Designing a minibinder against holo-[acyl-carrier-protein] synthase

The target was bacterial holo-[acyl-carrier-protein] synthase, the enzyme that attaches the phosphopantetheine arm to acyl carrier protein. The site lay mostly on its beta strands, with nearby loops and helices at the edges.

The target sequence: MIGIGVDIIRISRFKSLSEKVLERIFTAEERGIFMQKRIESLAANFAAKEALIKAMGKLFSWKEIEVLRDREGKPYLRLSGKTLKFIKDKGIGNIHLSLSHEGEYAIAFLILEGGL

The starting binder, 76 residues long: NSLSLEIILFFFSPNEEDMRQVARAILRILNEMDKSGLNELVRYVNIGGRLVRIRIERDPSGSPDRIFVEVVAVDQ

Nothing was measured in a lab; the structures and the effect of every change were computed predictions.

At the start, the binder's first helix lay along the site. Its M19, V22, A23, I26, L27 and L30 faced a stretch including target I8, Y105, I107, F109 and I111. Binder E16 formed a salt bridge with target K74 at one end, while binder N31 and D34 made hydrogen bonds at the other. Each candidate was built on the best design so far, the baseline.

So here was the deal with the first candidate, N31G+D34P: it was predicted to bind far worse. Binder N31 had hydrogen-bonded to the backbone of target E102 and E104, and D34 to target Y105. Afterwards, the binder could not be placed with confidence. Glycine and proline cannot make those side-chain bonds, and both tend to destabilize helices, so either could have been responsible.

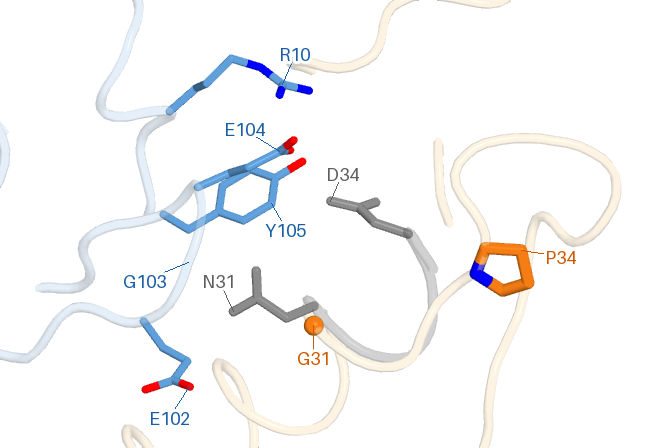
N31G+D34P near target R10 and E102 through Y105, with old side chains gray, new ones orange and target residues blue. Each close-up shows one of several predicted models, with close polar atoms joined by dashes; the description keeps to bonds found in a majority of the models.

All told, E6Y+E16H+M19W+L27S bound much more weakly in the model, with no reliable pose. Binder E6, on the first strand, had no regular contact, but E16 had paired with target K74, M19 had nestled against target H96, F109 and I111, and L27 had reached target Y105 and I107. Lost charge, added bulk and a shrunken hydrophobic side chain were all plausible causes.

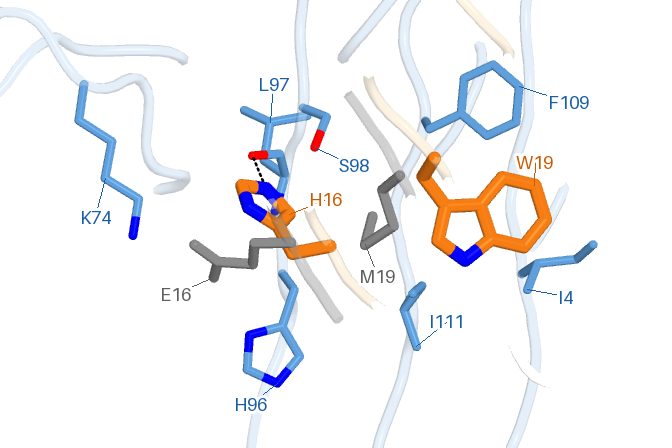
M19W and E16H, with target K74, H96, S98, F109 and I111.

The D65E replacement boosted predicted affinity. On the binder's fourth strand, aspartate had made no lasting contact, whereas glutamate formed a salt bridge with target R10. One extra methylene probably brought the same negative charge within reach of the arginine. This candidate became the baseline.

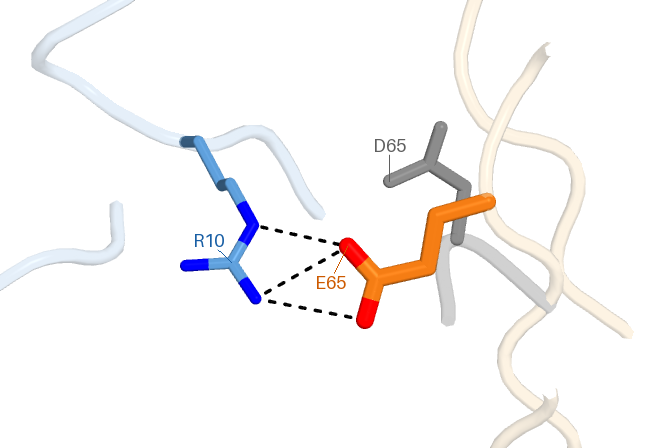
D65E and target R10.

L30E appeared to impair modelled binding severely. The binder's helical leucine had rested against target I8 and Y105, and with glutamate there was no trustworthy pose. Burying a charge against those largely nonpolar side chains was probably too costly.

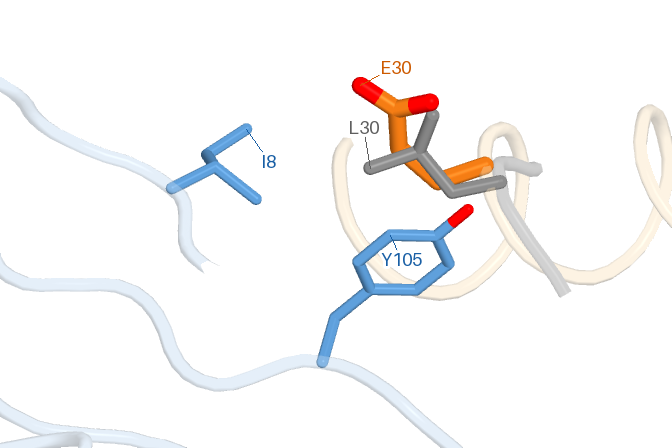
L30E beside target I8 and Y105.

L3I+F10W was predicted to render the binder more potent than the baseline. Both replacements sat on its first strand. L3 had lacked a consistent contact, but isoleucine packed against target I8 and Y105, extending the hydrophobic cover. Binder F10 had only grazed target I4, and tryptophan found no regular partner. The contacts pointed toward L3I, though neither was tested alone. Both joined D65E in the baseline.

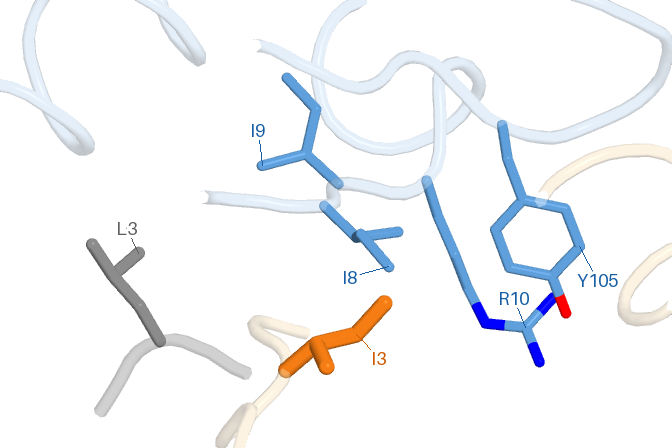
L3I, with the old binder laid onto the new pose, beside target I8, R10 and Y105.

Taken on its own, L27T appeared to disfavor computed binding strongly. In the binder's helix, leucine had spanned target S100, H101, E102, Y105 and I107. Threonine lost H101 and E102, and binder A23 came away from target I107. The shorter, more polar side chain probably left this broad patch underfilled.

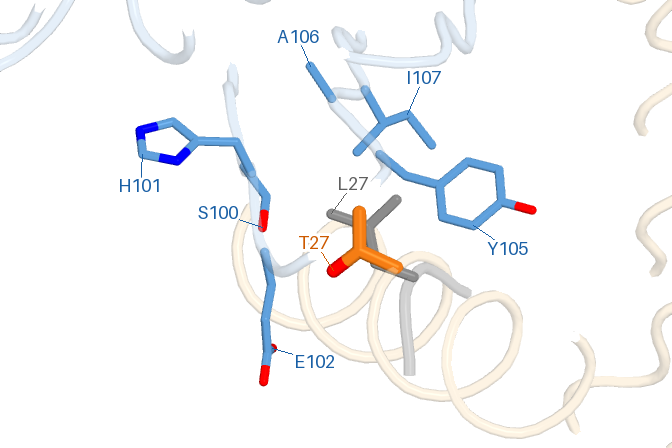
L27T with target S100, H101, E102, Y105 and I107.

With L9N+F12N+I26V+R58G, the story was weaker predicted binding. Binder position 9 lost target I4, and the smaller valine at 26 kept target I107 but lost F109. Loop position 12 had no steady partner either way. R58G removed a positive charge near target R10, and binder L5 shifted from target D7 and I8 toward I4 and F109. Thinner hydrophobic packing may have outweighed any relief from repulsion.

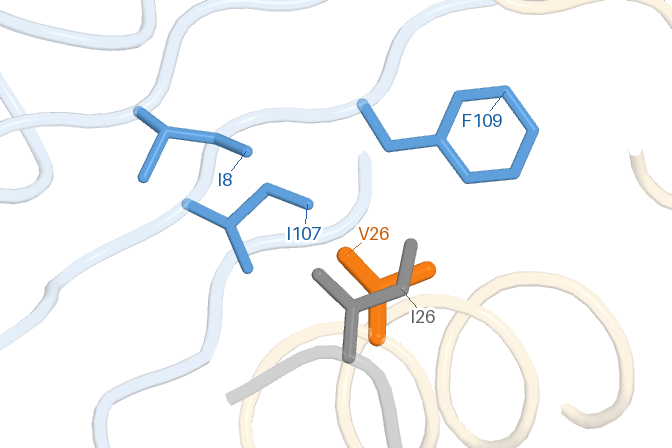
I26V with target I8, I107 and F109.

All told, N1Q+P14I was expected to bind far more weakly. The binder's first residue lost its faint touch on target R13, while isoleucine at loop position 14 gained packing on target I111. Elsewhere, binder M19 gained target L110 and binder A23 lost target F109. These contacts hardly explained so large a drop, though proline may have been shaping the loop.

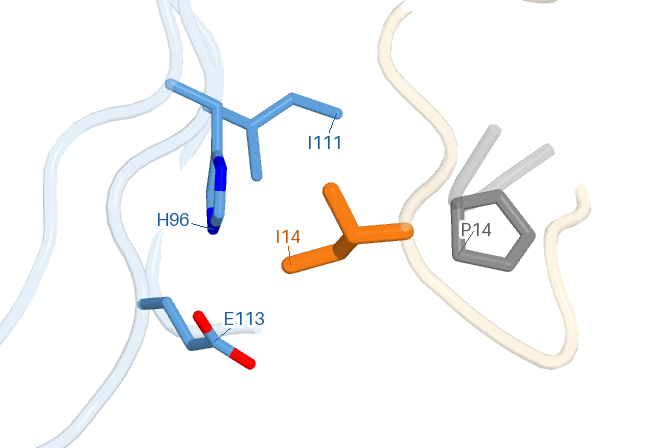
P14I near target H96, I111 and E113.

The L5V replacement compromised predicted affinity. On the binder's first strand, leucine had touched target V6, D7 and I8, whereas valine reached only V6. Binder P14 and M19 gained some packing, but the bridge from binder E65 to target R10 disappeared. With these neighbors, the shorter side chain seemed to let the binder settle less favorably.

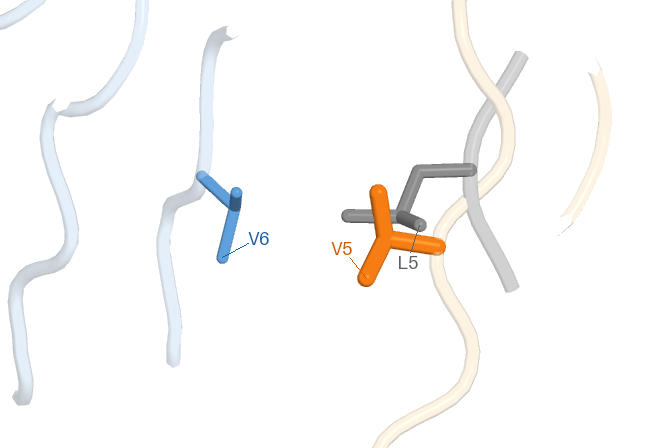
L5V, with the old binder laid onto the new pose, beside target V6.

S2I+F12Y appeared to impair modelled binding greatly. Both sat in binder loops, and little changed locally: position 2 still brushed target R13, and position 12 still had no stable contact. Farther away, packing shifted and binder E65 again lost target R10. That may have contributed, but the contacts gave no clear cause.

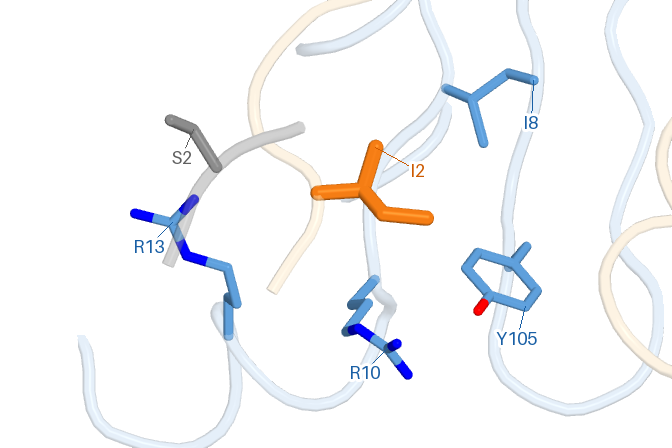
S2I near target I8, R10, R13 and Y105.

Relative to the baseline, L30I+R58Y was predicted to make the binder less potent. Isoleucine kept leucine's contacts with target I8 and Y105, and tyrosine on the binder's third strand traded a like-charge approach to target R10 for a hydrogen bond. However, binder N31 lost its bond to target E104 and its packing on Y105. A beta-branched residue at 30 may have disturbed the helix, although the two replacements were not separated.

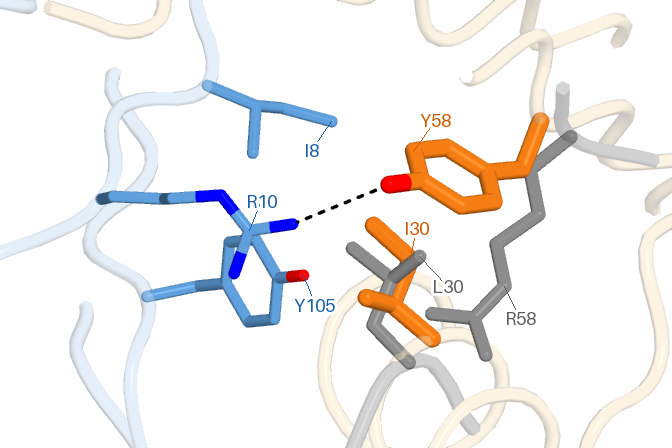
L30I+R58Y with target I8, R10 and Y105.

Taken as a set, F12M+A23D+N31L+D34L appeared to disfavor computed binding heavily, leaving no dependable pose. Binder F12 had been free of steady contacts, but A23 had sat against target I107 and F109, an unwelcoming place for a charge. The leucines removed binder N31's hydrogen bonds to the target backbone, along with D34's bond to target Y105 and its salt bridge with R10. The blame could not be assigned to any one replacement.

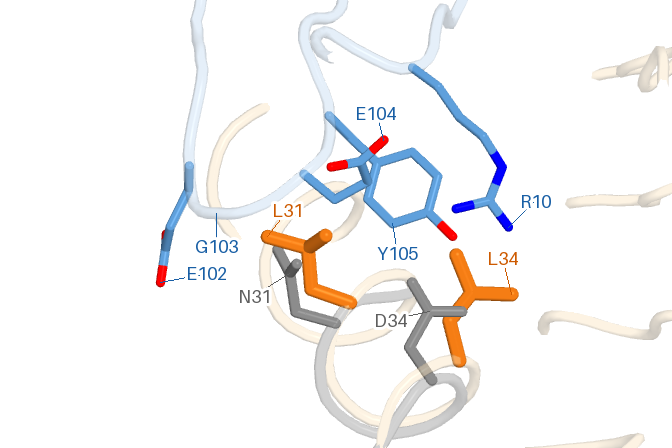
N31L and D34L, with the variant laid onto the earlier design's pose, near target R10 and E102 through Y105.

Here was the deal with K35E: it was predicted to bind far worse. Neither side chain at this position in the binder's helix held a target contact. Binder P14 and M19 gained packing, while binder E65 lost target R10. Reversing the charge beside binder D34 might have unsettled the helix or the local electrostatics, but the contacts left the size of the drop unexplained.

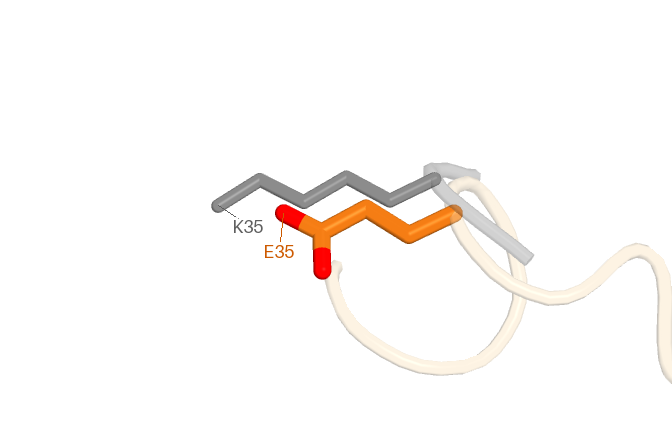
K35E, with no target residue close enough to be drawn.

All told, L9K+R24Q+I26L+L27M bound much more weakly by prediction. In the binder, lysine at 9 lost target I4, and leucine at 26 lost target F109. Glutamine at 24 gave up a glancing contact with target E102, while methionine at 27 kept all of leucine's partners. Binder W10 moved onto target I4 and F109, evidently without compensating. As before, losses at binder positions 9 and 26 came together, so their effects could not be told apart.

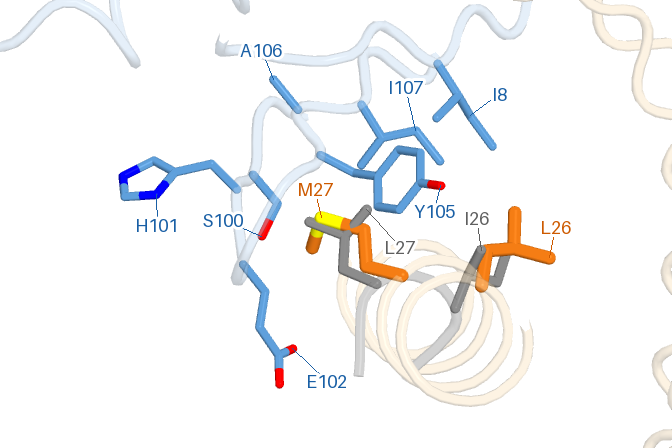
L27M and I26L with target I8, S100, H101, E102, Y105 and I107.

The L5V+I7A+I8K+N31L combination boosted predicted affinity. This time binder V5 packed on target D7 and I8 and made a backbone hydrogen bond to target K54. Alanine at binder position 7 kept target V6 but released F109, which binder F12 now reached. Lysine at binder position 8, like the isoleucine before it, had no regular partner. Binder L31 exchanged hydrogen bonds for packing on target E102, G103 and Y105. Since L5V alone had fared worse, its companions probably allowed a different fit of the strand. All four entered the baseline.

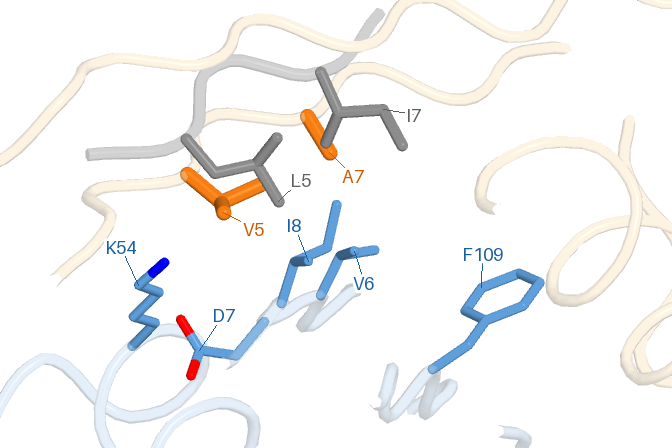
L5V and I7A, with target V6, D7, I8, K54 and F109.

N1W+S2Q appeared to impair modelled binding sharply. At the binder's tip, tryptophan lost a marginal contact with target R10, while glutamine packed more fully on target R13 than serine had. Binder F12 also lost target F109. Such small changes did not readily account for the result.

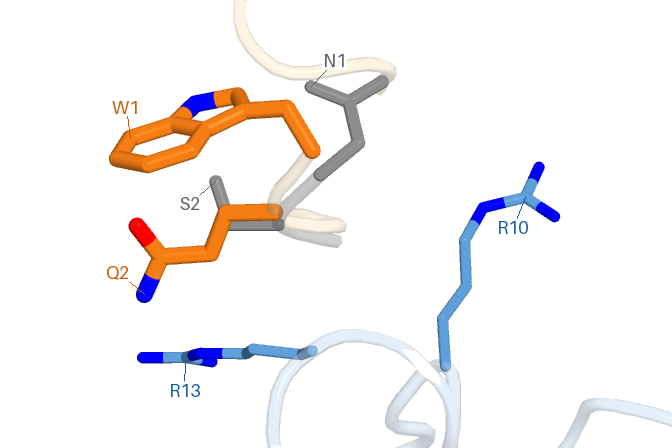
N1W+S2Q near target R10 and R13.

The best design overall therefore carried L3I+L5V+I7A+I8K+F10W+N31L+D65E. It was predicted to bind far better than the starting binder, with a confidently modelled interface.

Its sequence: NSISVEAKLWFFSPNEEDMRQVARAILRILLEMDKSGLNELVRYVNIGGRLVRIRIERDPSGSPERIFVEVVAVDQ

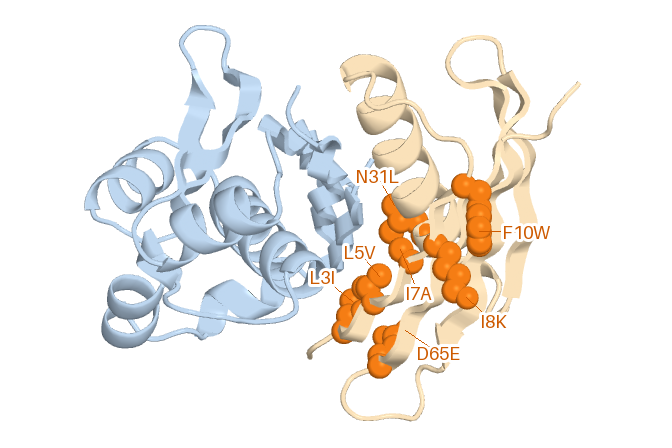
The final complex, with the target pale blue, the binder pale orange and side chains that differ from the start as orange spheres.

So what did this target want? The predictions favored a hydrophobic helical face, above all leucine at binder position 27, spanning target S100 to I107, and leucine at 30, against target I8 and Y105. Binder M19, V22, A23 and I26 completed that face, though none was tested alone. On the binder's first strand, they favored nonpolar I3 and L9, with small V5 and A7 as part of a combination that included K8 and L31. At the edges, they favored a glutamate at binder position 65, long enough to reach target R10, and the best design retained E16 against target K74 and D34 against target Y105.

The predictions argued against a short polar residue at binder position 27, a negative charge at 30 or 35, and glycine and proline together at 31 and 34. They also counselled caution with the binder's first two residues and its P14 loop, where candidates that added a contact still fared worse.